Designing a nanobody against UPF0235 protein DRJ52_04090

Target, UPF0235 protein DRJ52_04090 from a Thermoprotei archaeon: MANYLIEDRDGVFLKVMVKSRAKANRIVGVEGDYLVVEIAAPPTAGRANTELLKFLRKELGVSQIAIIRGMRSRDKILFLRDADPAKVREAIEKILGESS

Starting nanobody, numbered sequentially along the chain: QVQLVESGGGSVQPGESLRLSCQASGRTSNLLIMAWYRQAPGKQRELVARIFIIGLINYGDSAWGRFTISRDNTRNTVYLQMTSLNVEDTAVYYCNGLEIPFRTSEAAQHYWGRGTQVTVSS

Predicted complex (target, then binder):
């Protein structure tokens, strides 16, 4: 299994690779240990980052996400505060299975 | 790799204060969480407090209201200010760092210091 999700006592770390300037926001696949997320926003860190967090809150059903590492990089480590690791993993796996 | 070195432990009387320090060295840029744990004789190691690189803080049950964690990212140092100490706070205090490697396939890893003794007795 890909290792994009790291369980924590108070939430979930999520490794993401952002592909900006996409036509729509979507979770598209896994590359190495990173979940690939397309974001319909310019590659400037502030605008793509804002859209990424908004999209993932809705898509994964979580309320609190912060960028812990990679603020200016396509490769990011996010922390999903108070998120249930099993539910987050299940949501992502369902999305990736639907796109196969 | 990462090395963690604790300091500031010692013997104090009930009601007194101590400040612990932990200096990180080596590959420190990906130490996303630094923390203090403690282990009293005959007990399991327990979380005291932890602090994320971006400043988020979680306190364990034993520390709430009496202990303060802080972090100086420029010095790669984490501190634990302990106040109103009592005998039940006697333990070895361990510094812990969580590294999540960035832009590599390496696994997340915890690093531990050797510990510093805190003894509270009258």
């Amino acid at each position: 299994m890909a290792n994009y999700l790291i369980e924590d006592r108070d939430g979930v770390f999520l490794k993401v690779m952002v592909k900006s300037r996409a036509k729509a926001n979507r979770i598209v696949g896994v590359e190495g240990d990173y979940l690939v997320v397309e974001i319909a926003a310019p590659p400037t860190a502030g605008r793509a980052n804002t859209e990424l967090l908004k999209f993932l809150r809705k898509e994964l059903g979580v309320s609190q996400i912060a960028i812990i590492r990679g603020m200016r990089s396509r490769d990011k480590i996010l922390f999903l505060r108070d998120a249930d690791p099993a539910k987050v993993r299940e949501a992502i796996e369902k999305i990736l299975g639907e796109s196969s | 790799q990462v090395q963690l070195v604790e300091s500031g432990g010692g013997s104090v009387q009930p009601g007194e204060s101590l400040r612990l320090s932990c200096q990180a060295s080596g590959r420190t840029s990906n130490l996303l969480i630094m923390a203090w744990y403690r282990q009293a004789p005959g007990k399991q190691r327990e979380l005291v407090a932890r602090i994320f690189i971006i400043g988020l803080i979680n306190y364990g049950d034993s520390a709430w209201g009496r202990f303060t964690i802080s972090r100086d990212n420029t010095r790669n140092t984490v501190y634990l200010q302990m106040t109103s100490l009592n005998v039940e706070d006697t333990a070895v205090y361990y510094c812990n760092g969580l590294e999540i490697p960035f832009r590599t396939s390496e696994a997340a890893q915890h690093y531990w210091g050797r510990g510093t003794q805190v003894t509270v007795s009258s």

All structures and effects on binding are computed predictions, and none has been tested experimentally.

Step 1. What does R50N/T104S, in CDR2 and CDR3, do to the starting design? Result: The variant ranks lower. Binder R50 forms salt bridges with target D8 and D10 and rests against R9, whereas neutral N50 only hydrogen-bonds to D10. Binder position 104 stays at the fringe, near target K15. The start remains the working design.

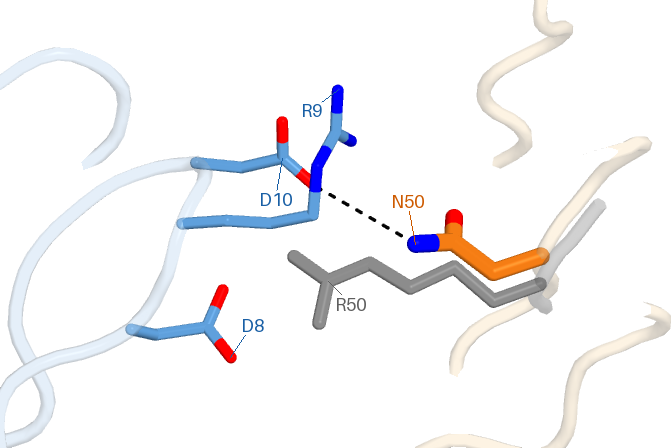
R50N beside target D8, R9 and D10, with the old side chain gray, the new one orange and target residues blue. Throughout, dashed lines are the polar contacts of just the one model drawn; only those that persist from model to model count as bonds in the text.

Step 2. How does F52L/N58K in CDR2 fare alongside L98K in CDR3? Result: It underperforms in silico and is dropped. The smaller L52 keeps contact with target I68 and F79 but loses F13. Binder K58 lies against target D10, as N58 did, and K98 gains a salt bridge to target D8. Reduced hydrophobic coverage may outweigh the new charge pair.

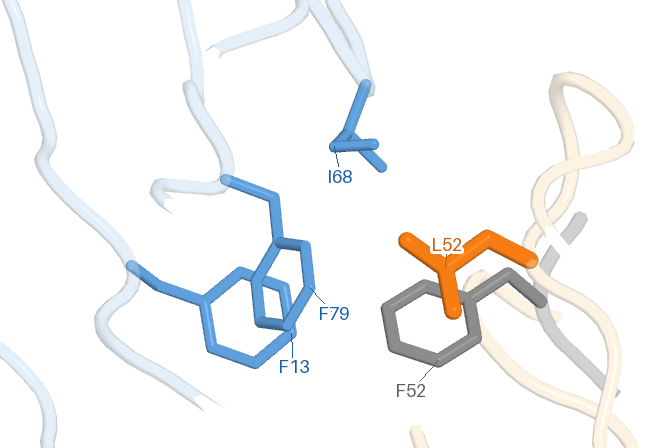
F52L with target F13, I68 and F79.

Step 3. What happens with R50N alone? Result: The variant is expected to be a weaker binder and is not kept. The salt bridges to target D8 and D10 again give way to a hydrogen bond with D10, and binder L32 loses target R69. In these surroundings, new hydrogen bonds to target R81 and S73 apparently cannot replace the charge pairing.

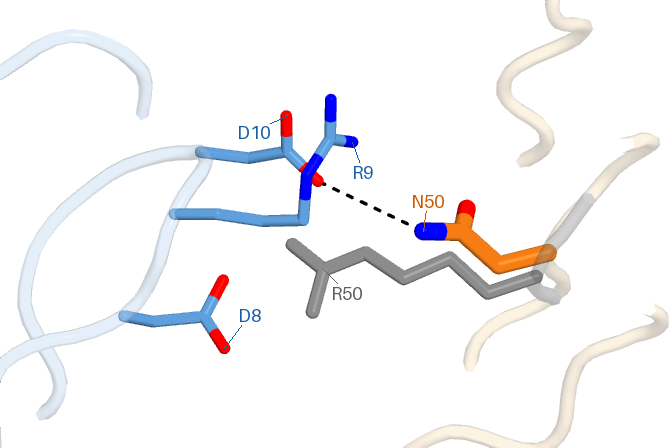
R50N with target D8, R9 and D10.

Step 4. What is the effect of L98E/T104S in CDR3? Result: The pair is inferior by the score and is set aside. Binder L98 has no stable contact, while E98 brings a negative charge close to target D8, a likely source of repulsion. Binder S104 gains a backbone hydrogen bond to target K15, but I100 loses target I6.

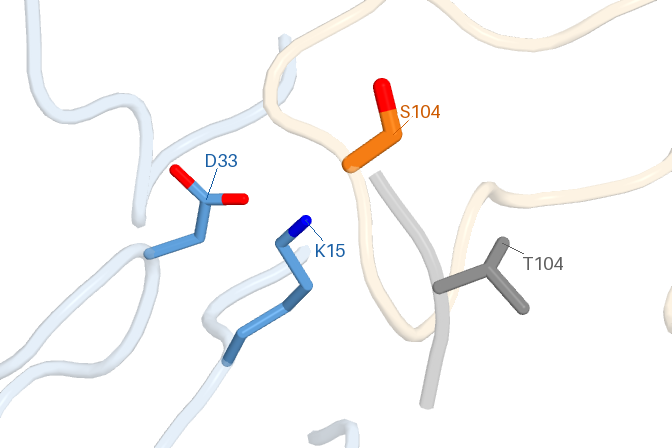
T104S near target K15 and D33, with the old binder laid onto the new pose.

Step 5. How does R50H/F102E, in CDR2 and CDR3, compare? Result: It ranks far lower and is discarded. The model cannot place the binder reliably. Histidine is mostly neutral, unlike the arginine that pairs with target D8 and D10. Glutamate puts an acid where binder F102 lies against target R69, D75, K76 and I77. Either change could be responsible.

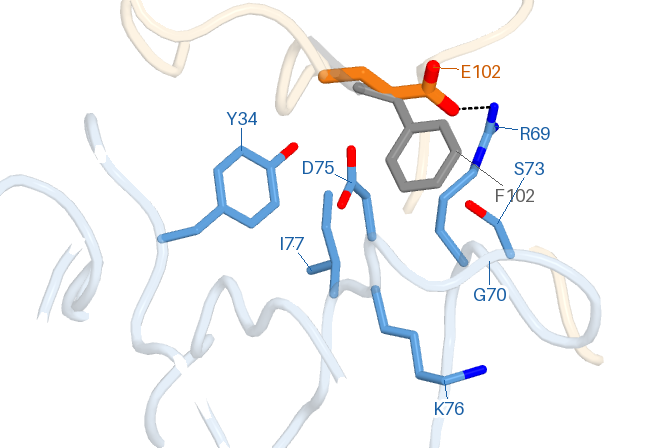
F102E with nearby target residues, including R69, D75, K76 and I77.

Step 6. What follows from N30D in CDR1 with R103K in CDR3? Result: The variant ranks about level, and the working design stays. Binder D30 turns a faint contact with target R69 into a salt bridge. K103 gives up the arginine's salt bridge to target D75, though it still touches that residue and makes a backbone hydrogen bond to target Y34. Gain and loss may cancel.

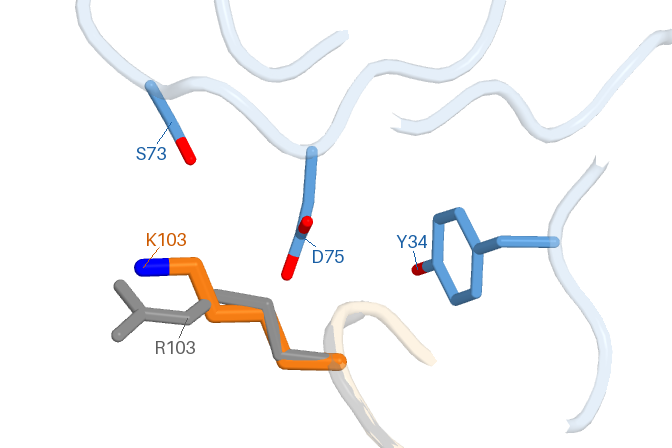
R103K with target Y34, S73 and D75.

Step 7. How does I54T/N58T in CDR2 fare with T104S in CDR3? Result: It outperforms the start in silico and becomes the working design. Binder T54, branched like isoleucine, still meets target I68. The T58 side chain adds a hydrogen bond to its contact with target D10, and binder L56 settles against target F79 and R81. S104 remains peripheral. A better seated CDR2 is plausible, but no single change can take the credit.

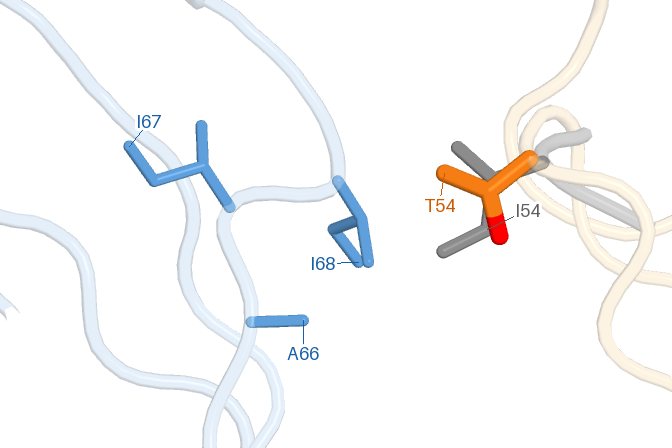
I54T with target A66, I67 and I68.

Step 8. What does L98A do in CDR3? Result: The variant is expected to be a much weaker binder and is dropped. No dependable pose emerges. Binder L98 only grazes target D8, so its contacts do not explain the decline. Its bulk may help support the loop.

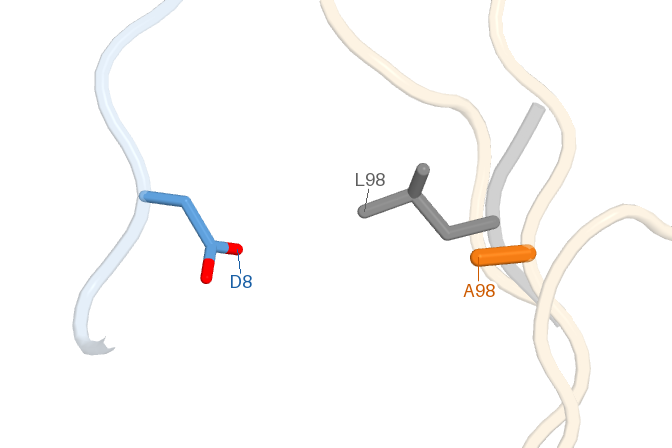
L98A near target D8.

Step 9. What about F52Y in CDR2 with S105N in CDR3? Result: The pair ranks far lower and is not adopted. Binder F52 touches target F13 and F79, but Y52 keeps only F79, which binder L56 now loses. Position 105 just brushes target D33 either way. The added hydroxyl may disturb the ring's fit on this hydrophobic surface.

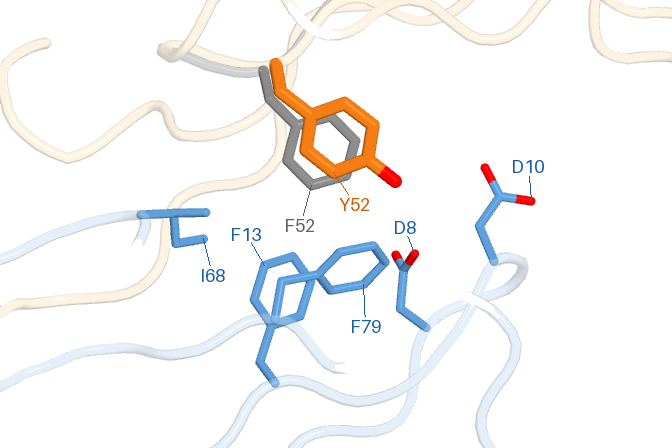
F52Y with target D8, D10, F13, I68 and F79.

Step 10. How does T54K in CDR2 combine with I100V/S104Q in CDR3? Result: The variant is inferior by the score, so the working design stands. Binder I100 spans target I6, F13, K15 and I77, while the shorter valine reaches only I77. K54 still meets target I68, and Q104 stays at the edge. Lost packing at position 100 is the likeliest cause.

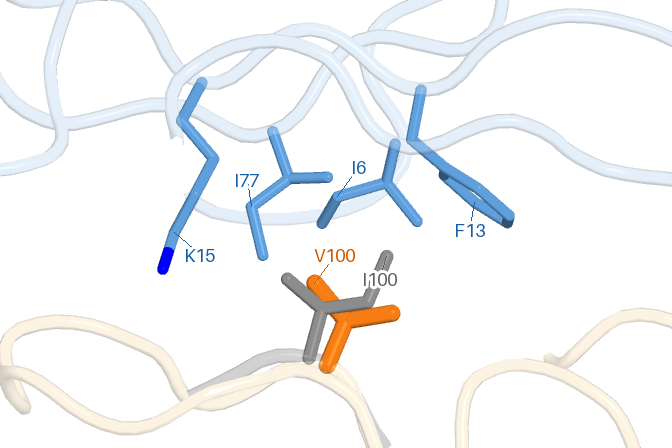
I100V with target I6, F13, K15 and I77.

Step 11. What is the effect of T58D/F102A, in CDR2 and CDR3? Result: It underperforms badly in silico and is discarded. The binding pose becomes uncertain. Aspartate introduces a like charge where binder T58 hydrogen-bonds to target D10, and alanine removes the ring that lies against target Y34, R69, D75, K76 and I77. Both could hurt.

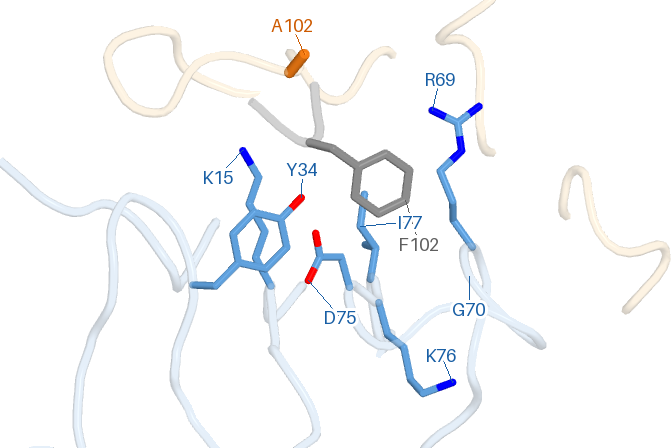
F102A among target residues including Y34, R69, D75, K76 and I77.

Step 12. What does A107G do in CDR3? Result: The variant is expected to be a stronger binder and becomes the working design. Binder A107 has no lasting contact, and G107 only skims target N3 and I6. Elsewhere, binder F102 gains contact with target M17. Glycine's backbone freedom may let the loop sit more comfortably.

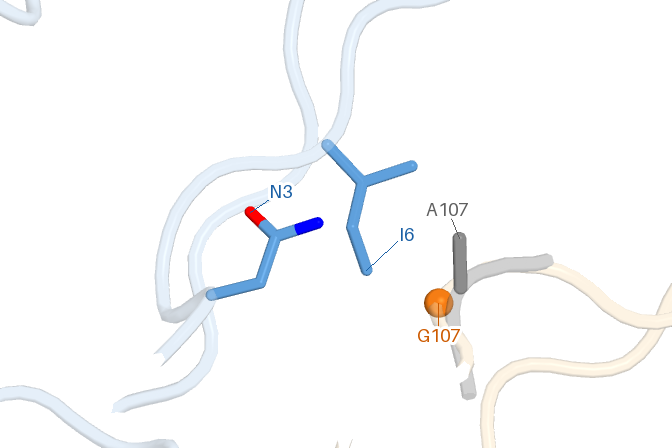
A107G near target N3 and I6.

Step 13. How does R50N in CDR2 fare with L98I/P101K in CDR3? Result: It ranks much lower and is set aside. With no trustworthy pose, the cause is unclear. The changes remove the arginine that pairs with target D8 and D10, alter the branching at binder position 98, and replace a rigid proline whose backbone hydrogen-bonds to target K15.

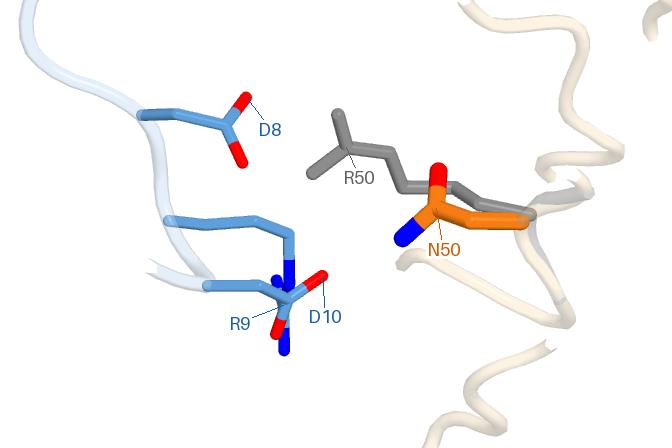
R50N near target D8, R9 and D10, with the variant laid onto the earlier design's pose.

Step 14. What happens with I33A/R50N, in CDR1 and CDR2? Result: The pair is superior by the score and becomes the working design. Binder A33 gives up isoleucine's contact with target F13. N50 loses the salt bridges to target D8 and D10, but hydrogen-bonds to target R9, whose positive charge previously sat close to R50. Binder A35 also meets R9, and S29 and L31 gain backbone hydrogen bonds to target R69. Since R50N alone does harm in step 3, its value seems to depend on its surroundings: the smaller A33 may make room for a new fit around R9.

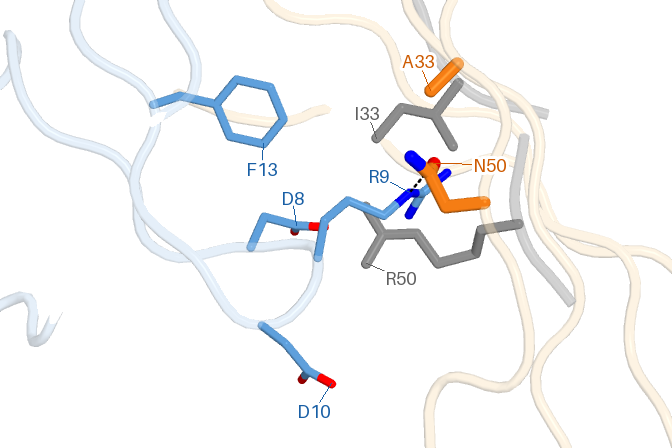
I33A/R50N with target D8, R9, D10 and F13.

Step 15. What does L31E do in CDR1? Result: The variant is far inferior by the score and is dropped. The model finds no convincing placement. Binder L31 bonds to target R69 through its backbone, which glutamate could also do, so that contact does not explain the result. The new charge may unsettle the loop.

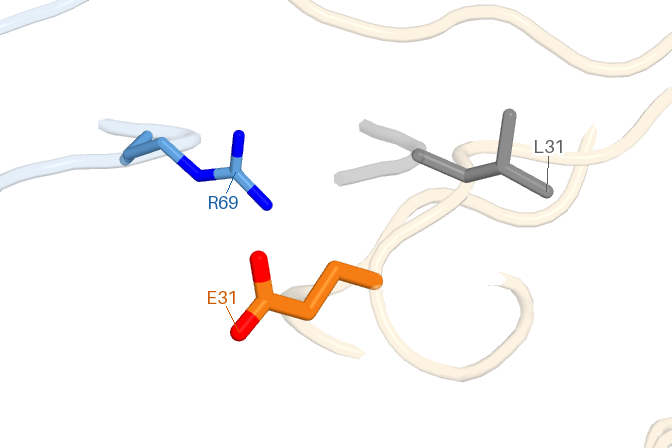
L31E near target R69, with the variant laid onto the earlier design's pose.

Step 16. How does N50R/S104G, in CDR2 and CDR3, compare? Result: It is expected to be a far weaker binder and is not kept. The restored R50 hydrogen-bonds to the backbone of target D10 without recovering its salt bridges. Binder A35, Y37 and L47 lose their contacts with target R9, and G104 lacks serine's backbone hydrogen bond to target K15. Arginine may no longer suit the rearranged site, though the glycine could share the blame.

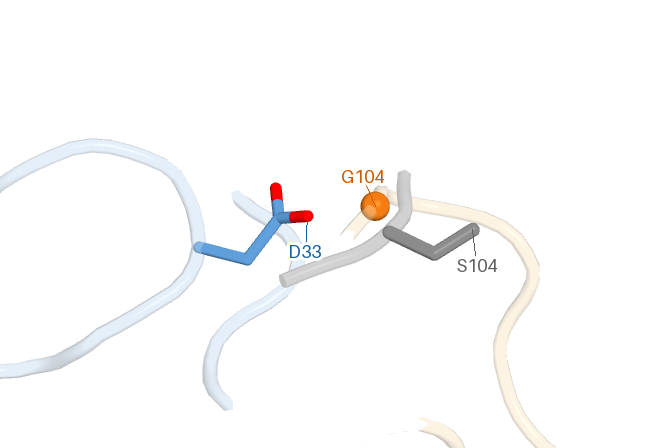
S104G near target D33.

Step 17. What is the effect of T58W in CDR2? Result: It ranks far lower and is discarded. Binder T58 rests on target R81, and tryptophan reaches F79 as well. However, binder A35 and L47 lose target R9, and L31 loses its backbone bond to target R69. The bulky ring probably shifts the binder away from more valuable contacts.

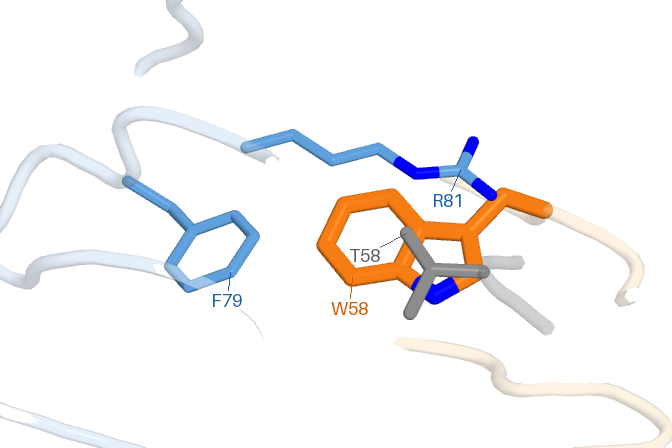
T58W with target F79 and R81.

Step 18. What does A35Q do at the end of CDR1? Result: The variant underperforms in silico, and the working design stays. Binder A35 lies against target R9, whereas Q35 hydrogen-bonds to target D10. Binder Y37 and N50 lose their hydrogen bonds to R9, and L47 its packing there. The longer side chain seems to crowd out this arginine, a loss that new contacts with target F79 and M17 do not offset.

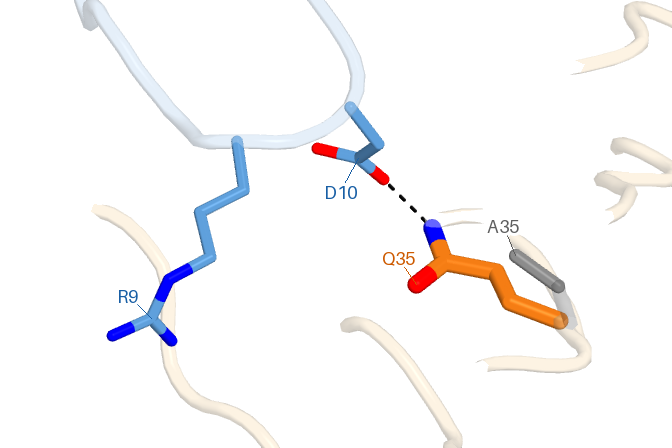
A35Q with target R9 and D10.

Step 19. How does F52Y/L56Y in CDR2 fare with L98M in CDR3? Result: It is expected to be a much weaker binder and is dropped. Binder Y52 hydrogen-bonds to the backbone of target D8 and G11 but leaves I68. Y56 gains target F79 and R81, while M98 trades target R9 for D8. Binder residues 29 to 31 lose their backbone bonds to target R69, although N30 still contacts it. The new contacts may pull CDR1 out of position.

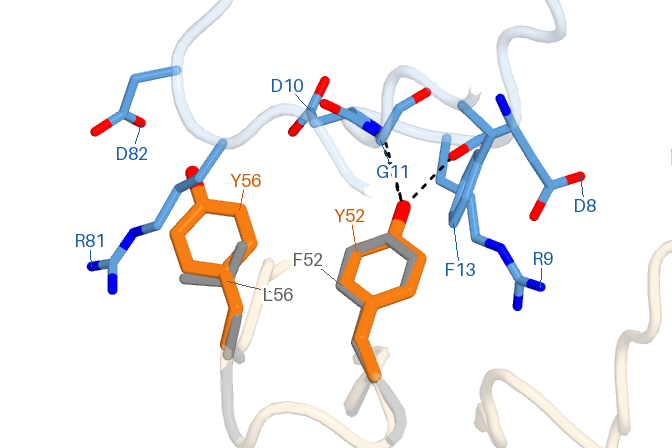
F52Y/L56Y among target residues including D8, G11, F13 and R81, with the old binder laid onto the new pose.

The best design overall comes from step 14 and carries I33A/R50N/I54T/N58T/T104S/A107G. It ranks far higher than the start, and its interface is modeled with confidence.

Final design: QVQLVESGGGSVQPGESLRLSCQASGRTSNLLAMAWYRQAPGKQRELVANIFITGLITYGDSAWGRFTISRDNTRNTVYLQMTSLNVEDTAVYYCNGLEIPFRSSEGAQHYWGRGTQVTVSS

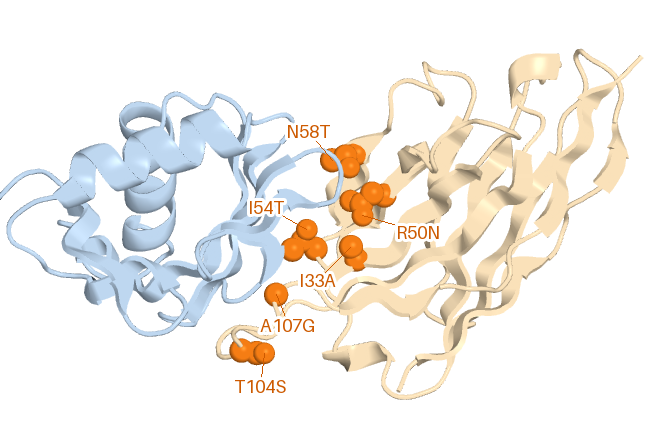
The final complex, with the target pale blue, the binder pale orange and side chains that differ from the start as orange spheres.

What does this target want from a binder? The predictions favor hydrophobic cover for the strand surface formed by target I6, F13, I68, I77 and F79, supplied by binder L32, F52, L98 and I100. The ring of F102 lies alongside, against target K15, V16, Y34, D75 and K76. Backbone hydrogen bonds hold the edges, from binder residues 29 to 31 to target R69 and from P101, F102 and S104 to target K15. Binder R103 pairs with target D75.

Target R9 appears to want room and neutral partners: small A33 and A35, packing from L47 and L98, and hydrogen bonds from Y37, N50 and N96. N50 is favored only in the design that also has A33. Compact threonines at binder positions 54 and 58 and glycine at 107 complete the preferred design.

The predictions argue against alanine at binder position 98, glutamate at 31, glutamine at 35 and tryptophan at 58. Replacing F52, I100 or F102, or placing an acid near target D8 or D10, also looks unfavorable, though only from combined changes. An extra contact is seldom predicted to pay if it disturbs the hold on target R9 or R69.